# Shaping a nanobody against a Cryptosporangium response regulator

Our target was a Cryptosporangium response regulator, a protein with a CheY-like receiver domain and an HTH DNA-binding domain. Here is the sequence used, which may cover just one domain: MTLTSIETAVLVTVVGTPGTAASLADQLPPHWRVESADLADVDHTDLLVIGGASGARVRAAVRQHPGTPVVGVVDPYATAEQVVEVLEAGADACVRSGLPALVGSHLRACHRRQAAAGHRQQAA

And here is the starting binder, a nanobody of 119 residues: QVQLVESGGGLVQPGGSLRLSCAASGFPLSDDITYWVRQAPGKGPEWLSHMNEDGSTIKYTDSVKGRFTISRDNAKNTLYLQMNSLKPDDTAVYYCVALRRNPGWFLYWGQGTQVTVSS

Co-folded model of the target and the binder:
């Protein structure tokens, strides 16, 4: 019997910036899925992008999805204190620009780190 | 029940052509985003081309653009890859992949078909 192999697709959910999912998808591997949703509606996701990020929004995302990497996007003129607040709330990256290439680069890096951590843990 | 079966691979000389087929069973391909992926010896997988659910969006990676053509026949539930102007660097195992939303976002991989381009 010929067996079809199955794996889960990588799902990126964008919260707070509807309409940006397509341009972000262009910066990611073609087999990843990018969807927009309100945080309350997210059931499962492998990576999160939080637009209009704040400590409160990021803490909510981390609480609902523990262990899921979070990229926070803040206003280009956000203060250093605002960026620190986002990172201390649990974001794995915080960027001042919603440029799809920059956000995409951080998402790929987060995924690589998470995949590497899982491999070492399985191997141990 | 879900199966993807590739066929049409083989040995071909440089400059030649092959047409790969991927017959799907257990689900309609028109519900899925469908891909051709190849893996050459010593390399990671290369995602060559894909077609969205209704066929309105088709993309190719630069290394095959202009030489390869993805198409789908929904009545036969079959995905195709027409490969022209083949080069030795095209030697690889070629896989059909379907990205299905239901019951979740899963990638279904066929078993692959070997393509060898050699003098």

The site we'll be looking at took in the target's strand residues S5 to T8, L11, R33 and E35, its loop residues T2, T4, A9, P30, H31, H44 and D46, and D26 on a helix. Numbering is sequential along each chain, with no antibody scheme.

Every structure here was computed, and every verdict on binding is a prediction from a modelled interface, not a measurement. A script chose the substitutions, and each trial applied them to the best design so far, which I'll call the template.

## Trial 1: P103G

We began in CDR3 with P103G, and its predicted effect on binding was highly favorable. The starting nanobody could not be placed reliably on the target, whereas this variant could. Yet G103 made no lasting contact with the target, so its contacts don't explain the gain. Proline restricts the backbone and glycine frees it, which may have let the neighboring loop residues settle against the target. This variant became the template.

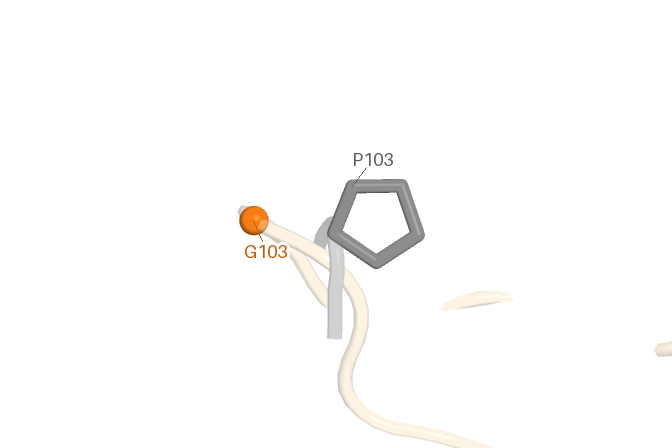
P103G is shown with no target residue near enough to draw; in these close-ups, old side chains are gray, new ones orange and target residues blue. Dashes in these pictures mark polar contacts in a single prediction; the text counts only contacts that most of the models share.

## Trial 2: Y108W

Judged against the template, the Y108W variant's predicted hold on the target was far looser. In CDR3, Y108 had rested against the target's T4 and I6, and with tryptophan there, no dependable binding arrangement emerged. The larger ring may have been hard to accommodate in this version of the loop. The template kept Y108.

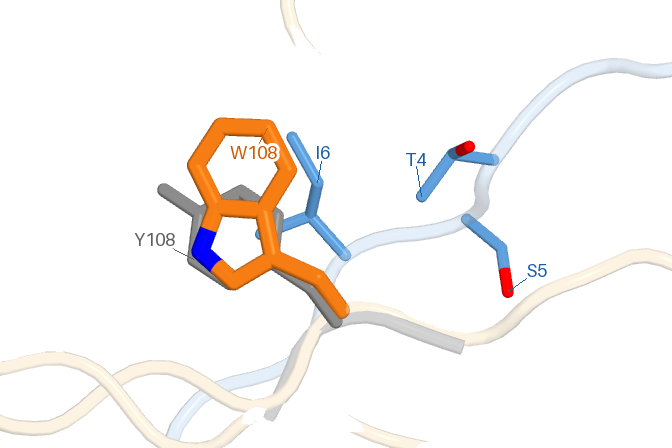
Y108W is shown beside the target's T4, S5 and I6.

## Trial 3: F106G

Next came F106G, also in CDR3, whose computed binding was much weaker than the template's. The phenylalanine had lain against the target's I6 and T8, and without it the nanobody had no reliable placement. Alternate residues on a strand point the same way, so I6 and T8 probably formed a shelf that a ring could cover and glycine could not. F106 stayed.

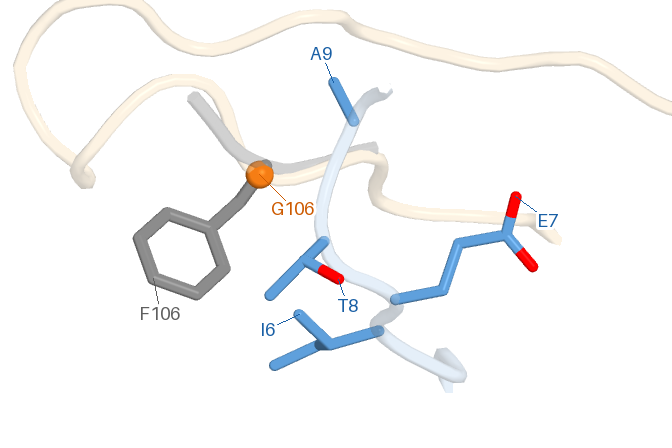
F106G is overlaid on the template's pose, with target residues I6 to A9.

## Trial 4: Y35G

What Y35G produced was much weaker predicted binding. This CDR1 tyrosine had hydrogen-bonded to the backbone of the target's P30 while pressing against P30 and H31. Aromatic rings sit well against proline and histidine, and glycine offers neither a ring nor a hydroxyl, which plausibly explains why the modelled complex became uncertain. The template was unchanged.

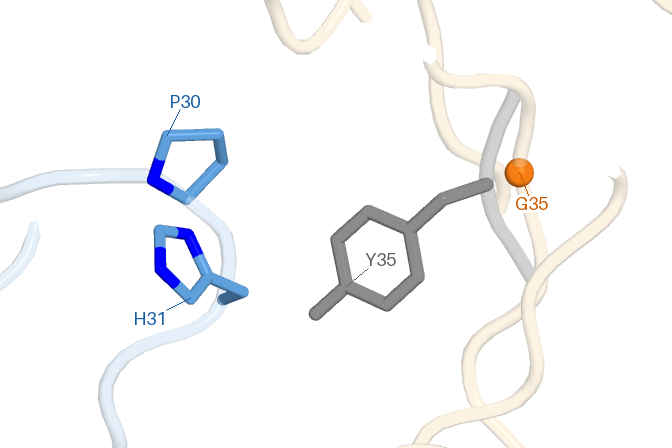
Y35G is overlaid on the template's pose, beside the target's P30 and H31.

## Trial 5: F106H

For F106H, the expected effect on binding was strongly unfavorable. Histidine kept a flat ring where phenylalanine had covered the target's I6 and T8, but no convincing complex formed. It is smaller and more polar, so I'd infer that this patch needed a hydrophobic surface and that a ring alone was not enough. F106 was retained.

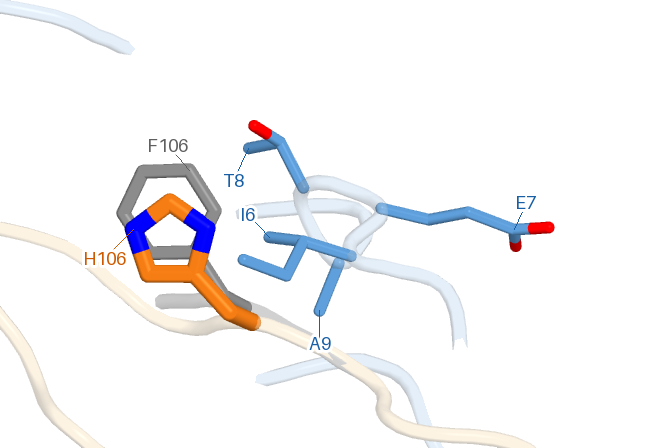
F106H is shown with the target's I6, E7, T8 and A9.

## Trial 6: W105N

Compared with the template, the W105N variant had a looser modelled hold. In CDR3, W105 had made a backbone hydrogen bond with the target's A9, leaned on its L11 and R33, and hydrogen-bonded to its E35. Asparagine kept the backbone bond and the R33 packing, and added a hydrogen bond to R33. But the L11 and E35 contacts went, as did a salt bridge from the binder's R101 to E35. The new bond apparently could not repay those losses, and W105 stayed.

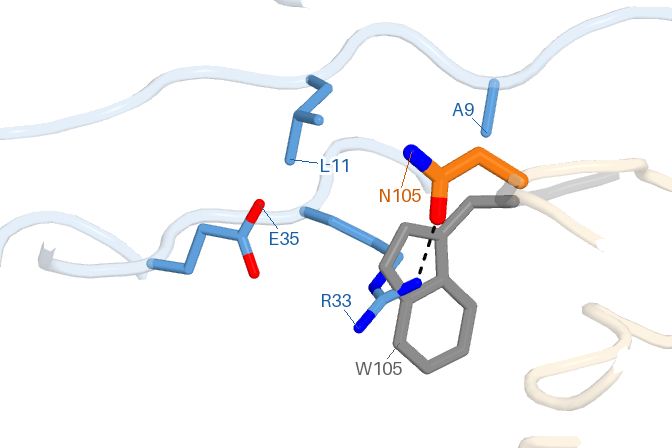
W105N is shown among the target's A9, L11, R33 and E35.

## Trial 7: L107R and Y108F

This variant carried both L107R and Y108F in CDR3, and its predicted binding was far weaker than the template's. L107 had paired its backbone with the target's E7 and nestled against E7, A9 and H31, while Y108 had met the target's T4 and I6. The variant had no trustworthy placement. A long, charged arginine may have suited the leucine's niche poorly, or the tyrosine hydroxyl may have mattered; we can't separate the two. Neither substitution was kept.

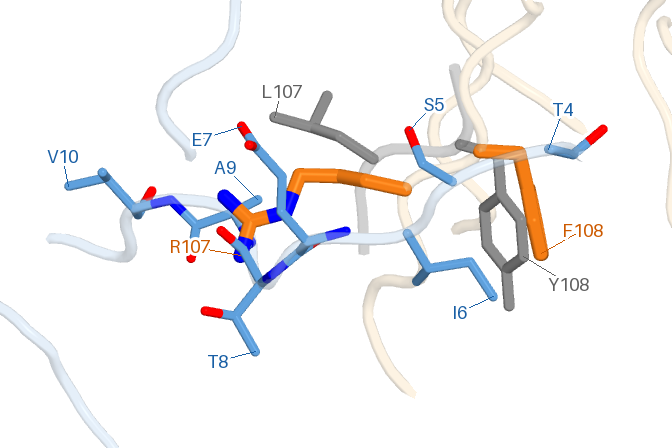
L107R and Y108F are overlaid on the template's pose, along target residues T4 to V10.

## Trial 8: Y35L

Back in CDR1, Y35L produced much weaker computed binding. Where tyrosine had engaged the target's P30 and H31, leucine left the complex poorly defined. Hydrophobic bulk alone seemed insufficient, perhaps because leucine has no flat face and its side chain cannot hydrogen-bond to the P30 backbone. The tyrosine remained.

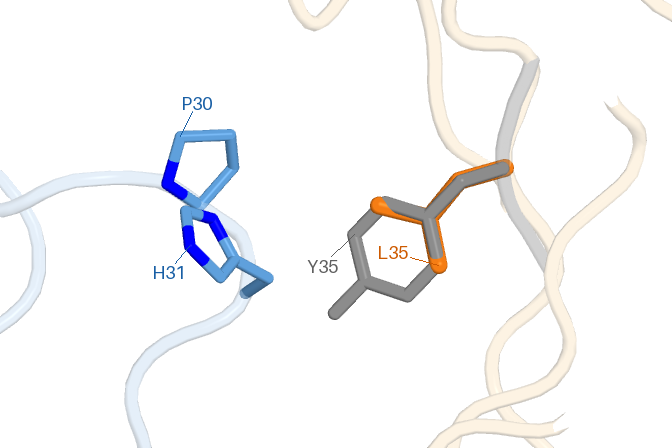
Y35L is superimposed on the template's pose, next to the target's P30 and H31.

## Trial 9: Y108G

With Y108G, the predicted effect was heavily against binding. Glycine removed the ring that had covered the target's T4 and I6, and the nanobody no longer docked convincingly. Lost packing is the simplest reading, though extra flexibility at this end of CDR3 could have contributed. The template stood.

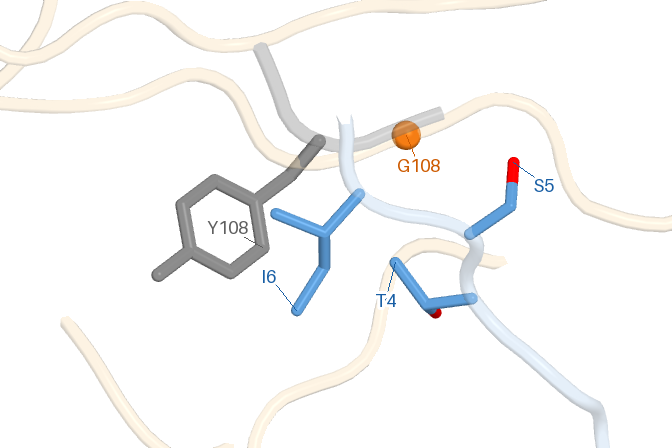
Y108G is overlaid on the template's pose, with the target's T4, S5 and I6.

## Trial 10: L99F

Set against the template, the L99F variant's expected grip was far looser. In CDR3, L99 had only grazed the target's A9 and H31, so you might have imagined room for something larger. But phenylalanine gave no reliable complex. Such light contacts don't explain so large a loss, though the rigid ring may have crowded the base of the loop. L99 was kept.

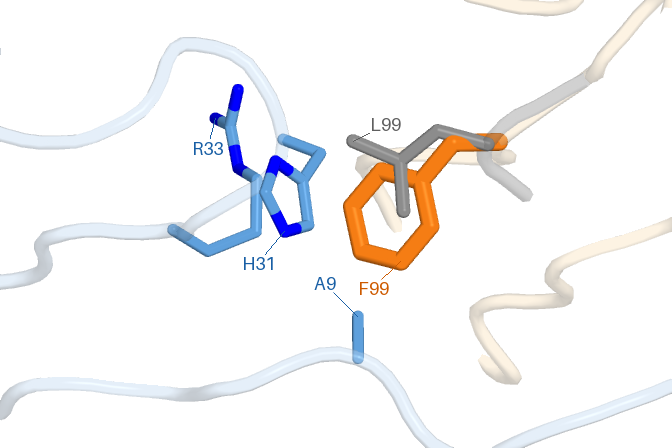
L99F is superimposed on the template's pose, near the target's A9, H31 and R33.

## Trial 11: F106W

Then came F106W, whose modelled binding was much weaker than the template's. This time the complex remained well defined: tryptophan covered the target's I6 and T8, as phenylalanine had, and reached E7 too. The contacts therefore don't account for the drop. Taken with glycine and histidine, the result suggested a position sensitive to both size and polarity. F106 again stayed.

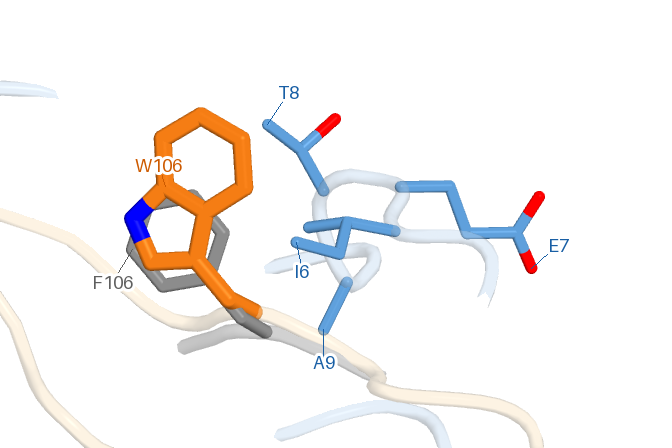
F106W is shown against target residues I6 to A9.

## Trial 12: G104R and Y108W

Together, G104R and Y108W in CDR3 produced tighter predicted binding. G104 had made no persistent contact. Arginine lay against the target's T8 and H44, hydrogen-bonded to H44 and formed a salt bridge with D46, a good match for a long side chain with a positive tip. W108 covered the target's T4 and I6, as tyrosine had.

Remember that Y108W alone had fared very badly on this same template. That comparison credits the rescue to R104, perhaps as an extra anchor for the loop. It doesn't tell us whether tryptophan was preferable to tyrosine once arginine was present. Both substitutions entered the new template.

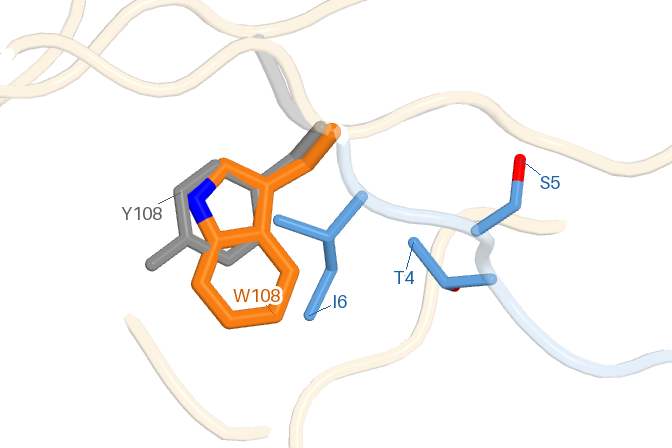
Y108W is shown with the target's T4, S5 and I6.

## Trial 13: Y35T

On the new template, Y35T had a strongly unfavorable computed effect on binding. Threonine has a hydroxyl, but it sits close to the main chain, probably too far back to reach the backbone of the target's P30. Nor was there a ring to meet the target's P30 and H31. No dependable complex emerged, and Y35 stayed.

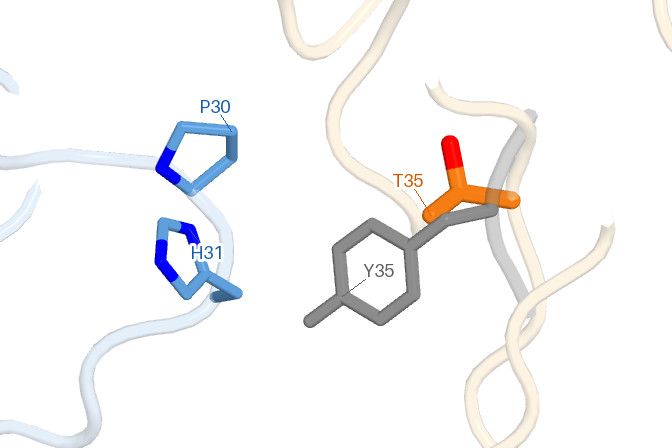
Y35T is overlaid on the template's pose, beside the target's P30 and H31.

## Trial 14: Y35E

Relative to the template, the Y35E variant's predicted hold was far looser, and its placement was uncertain. Glutamate reaches farther than threonine, but its charged tip normally cannot donate a hydrogen bond, and it likely replaced the ring poorly against the target's P30 and H31. The substitution was dropped.

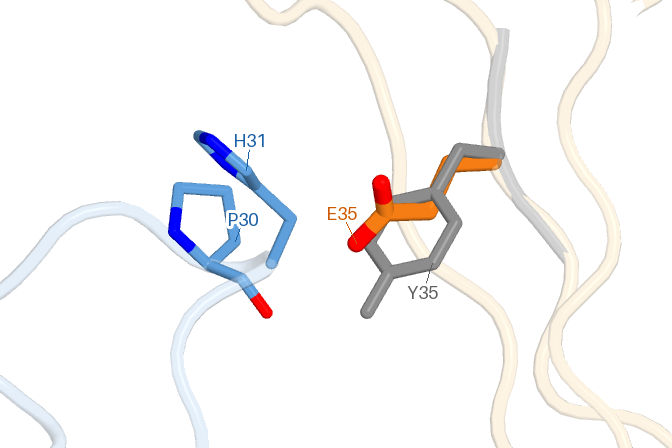
Y35E is superimposed on the template's pose, with the target's P30 and H31.

## Trial 15: H50I and L107V

Here the variant combined H50I in CDR2 with L107V in CDR3, and its expected binding was far weaker than the template's. H50 had only brushed the target's P30, whereas L107 had bonded to the backbone of the target's E7 and fitted against E7, A9 and H31. The variant could not be positioned reliably. The shorter valine may have underfilled that niche, but neither change was tested alone. Both were discarded.

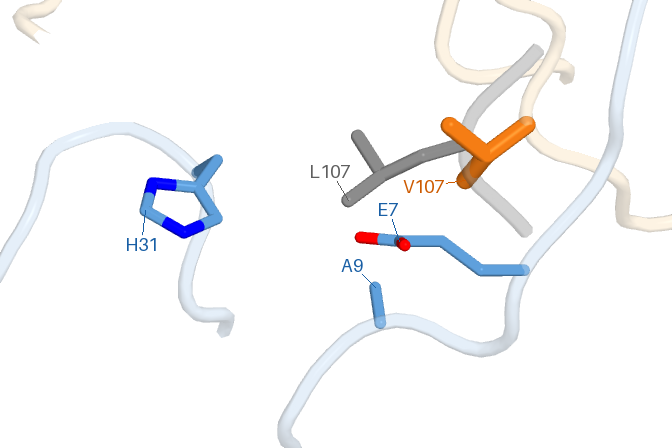
L107V is overlaid on the template's pose, among the target's E7, A9 and H31.

## Trial 16: N102L

What N102L produced was tighter predicted binding. Neither asparagine nor leucine at this CDR3 position kept up any contact with the target, so the contacts leave the gain unexplained. An effect on the loop's shape or internal packing is possible. The substitution was carried forward.

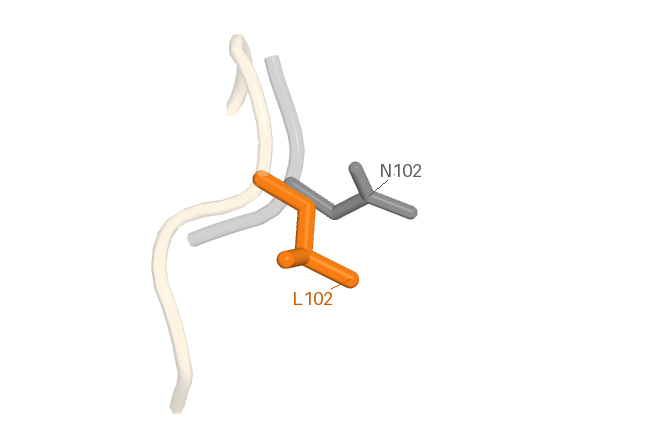
N102L is shown with no target residue close enough to draw.

## What this target wants from a binder

The best design overall carried P103G, N102L, G104R and Y108W. Its interface was confidently modelled, and its predicted binding was far better than the starting nanobody's.

Here is its sequence: QVQLVESGGGLVQPGGSLRLSCAASGFPLSDDITYWVRQAPGKGPEWLSHMNEDGSTIKYTDSVKGRFTISRDNAKNTLYLQMNSLKPDDTAVYYCVALRRLGRWFLWWGQGTQVTVSS

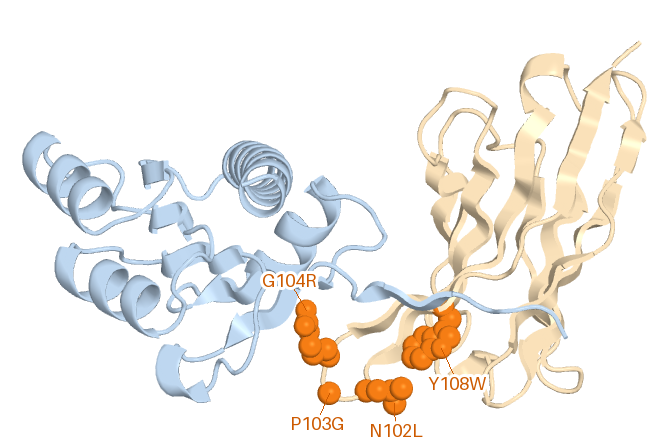
The whole final complex is shown with the target pale blue, the binder pale orange and the side chains that differ from the start as orange spheres.

So what should you take home? The predictions favored a binder that ran along the target's S5 to A9 stretch, with backbone hydrogen bonds from its W105, L107 and W109 to the target's A9, E7 and S5, respectively. Around that pairing they favored hydrophobic side chains: phenylalanine at 106 over the target's I6 and T8, and an aromatic at 108 over its T4 and I6, with tryptophan tolerated only alongside R104. Leucine seemed suited to 107, though it was only ever changed in pairs.

The target's acidic residues were met by the binder's R104, which reached D46, and by its R101 and W105, which engaged E35. At the target's P30 and H31, the predictions preferred tyrosine at 35 to every replacement tried, although its ring and hydroxyl were never cleanly separated. The binder's framework residue W47 shared that patch, while L4 and Q111 touched the target's T4 and T2; none of these was varied.

Away from direct contact, the predictions favored glycine at 103 and leucine at 102. They argued against proline at 103, the small, aliphatic or acidic replacements at 35, a smaller, more polar or bulkier residue at 106, loss of the ring at 105 or 108, and phenylalanine at 99.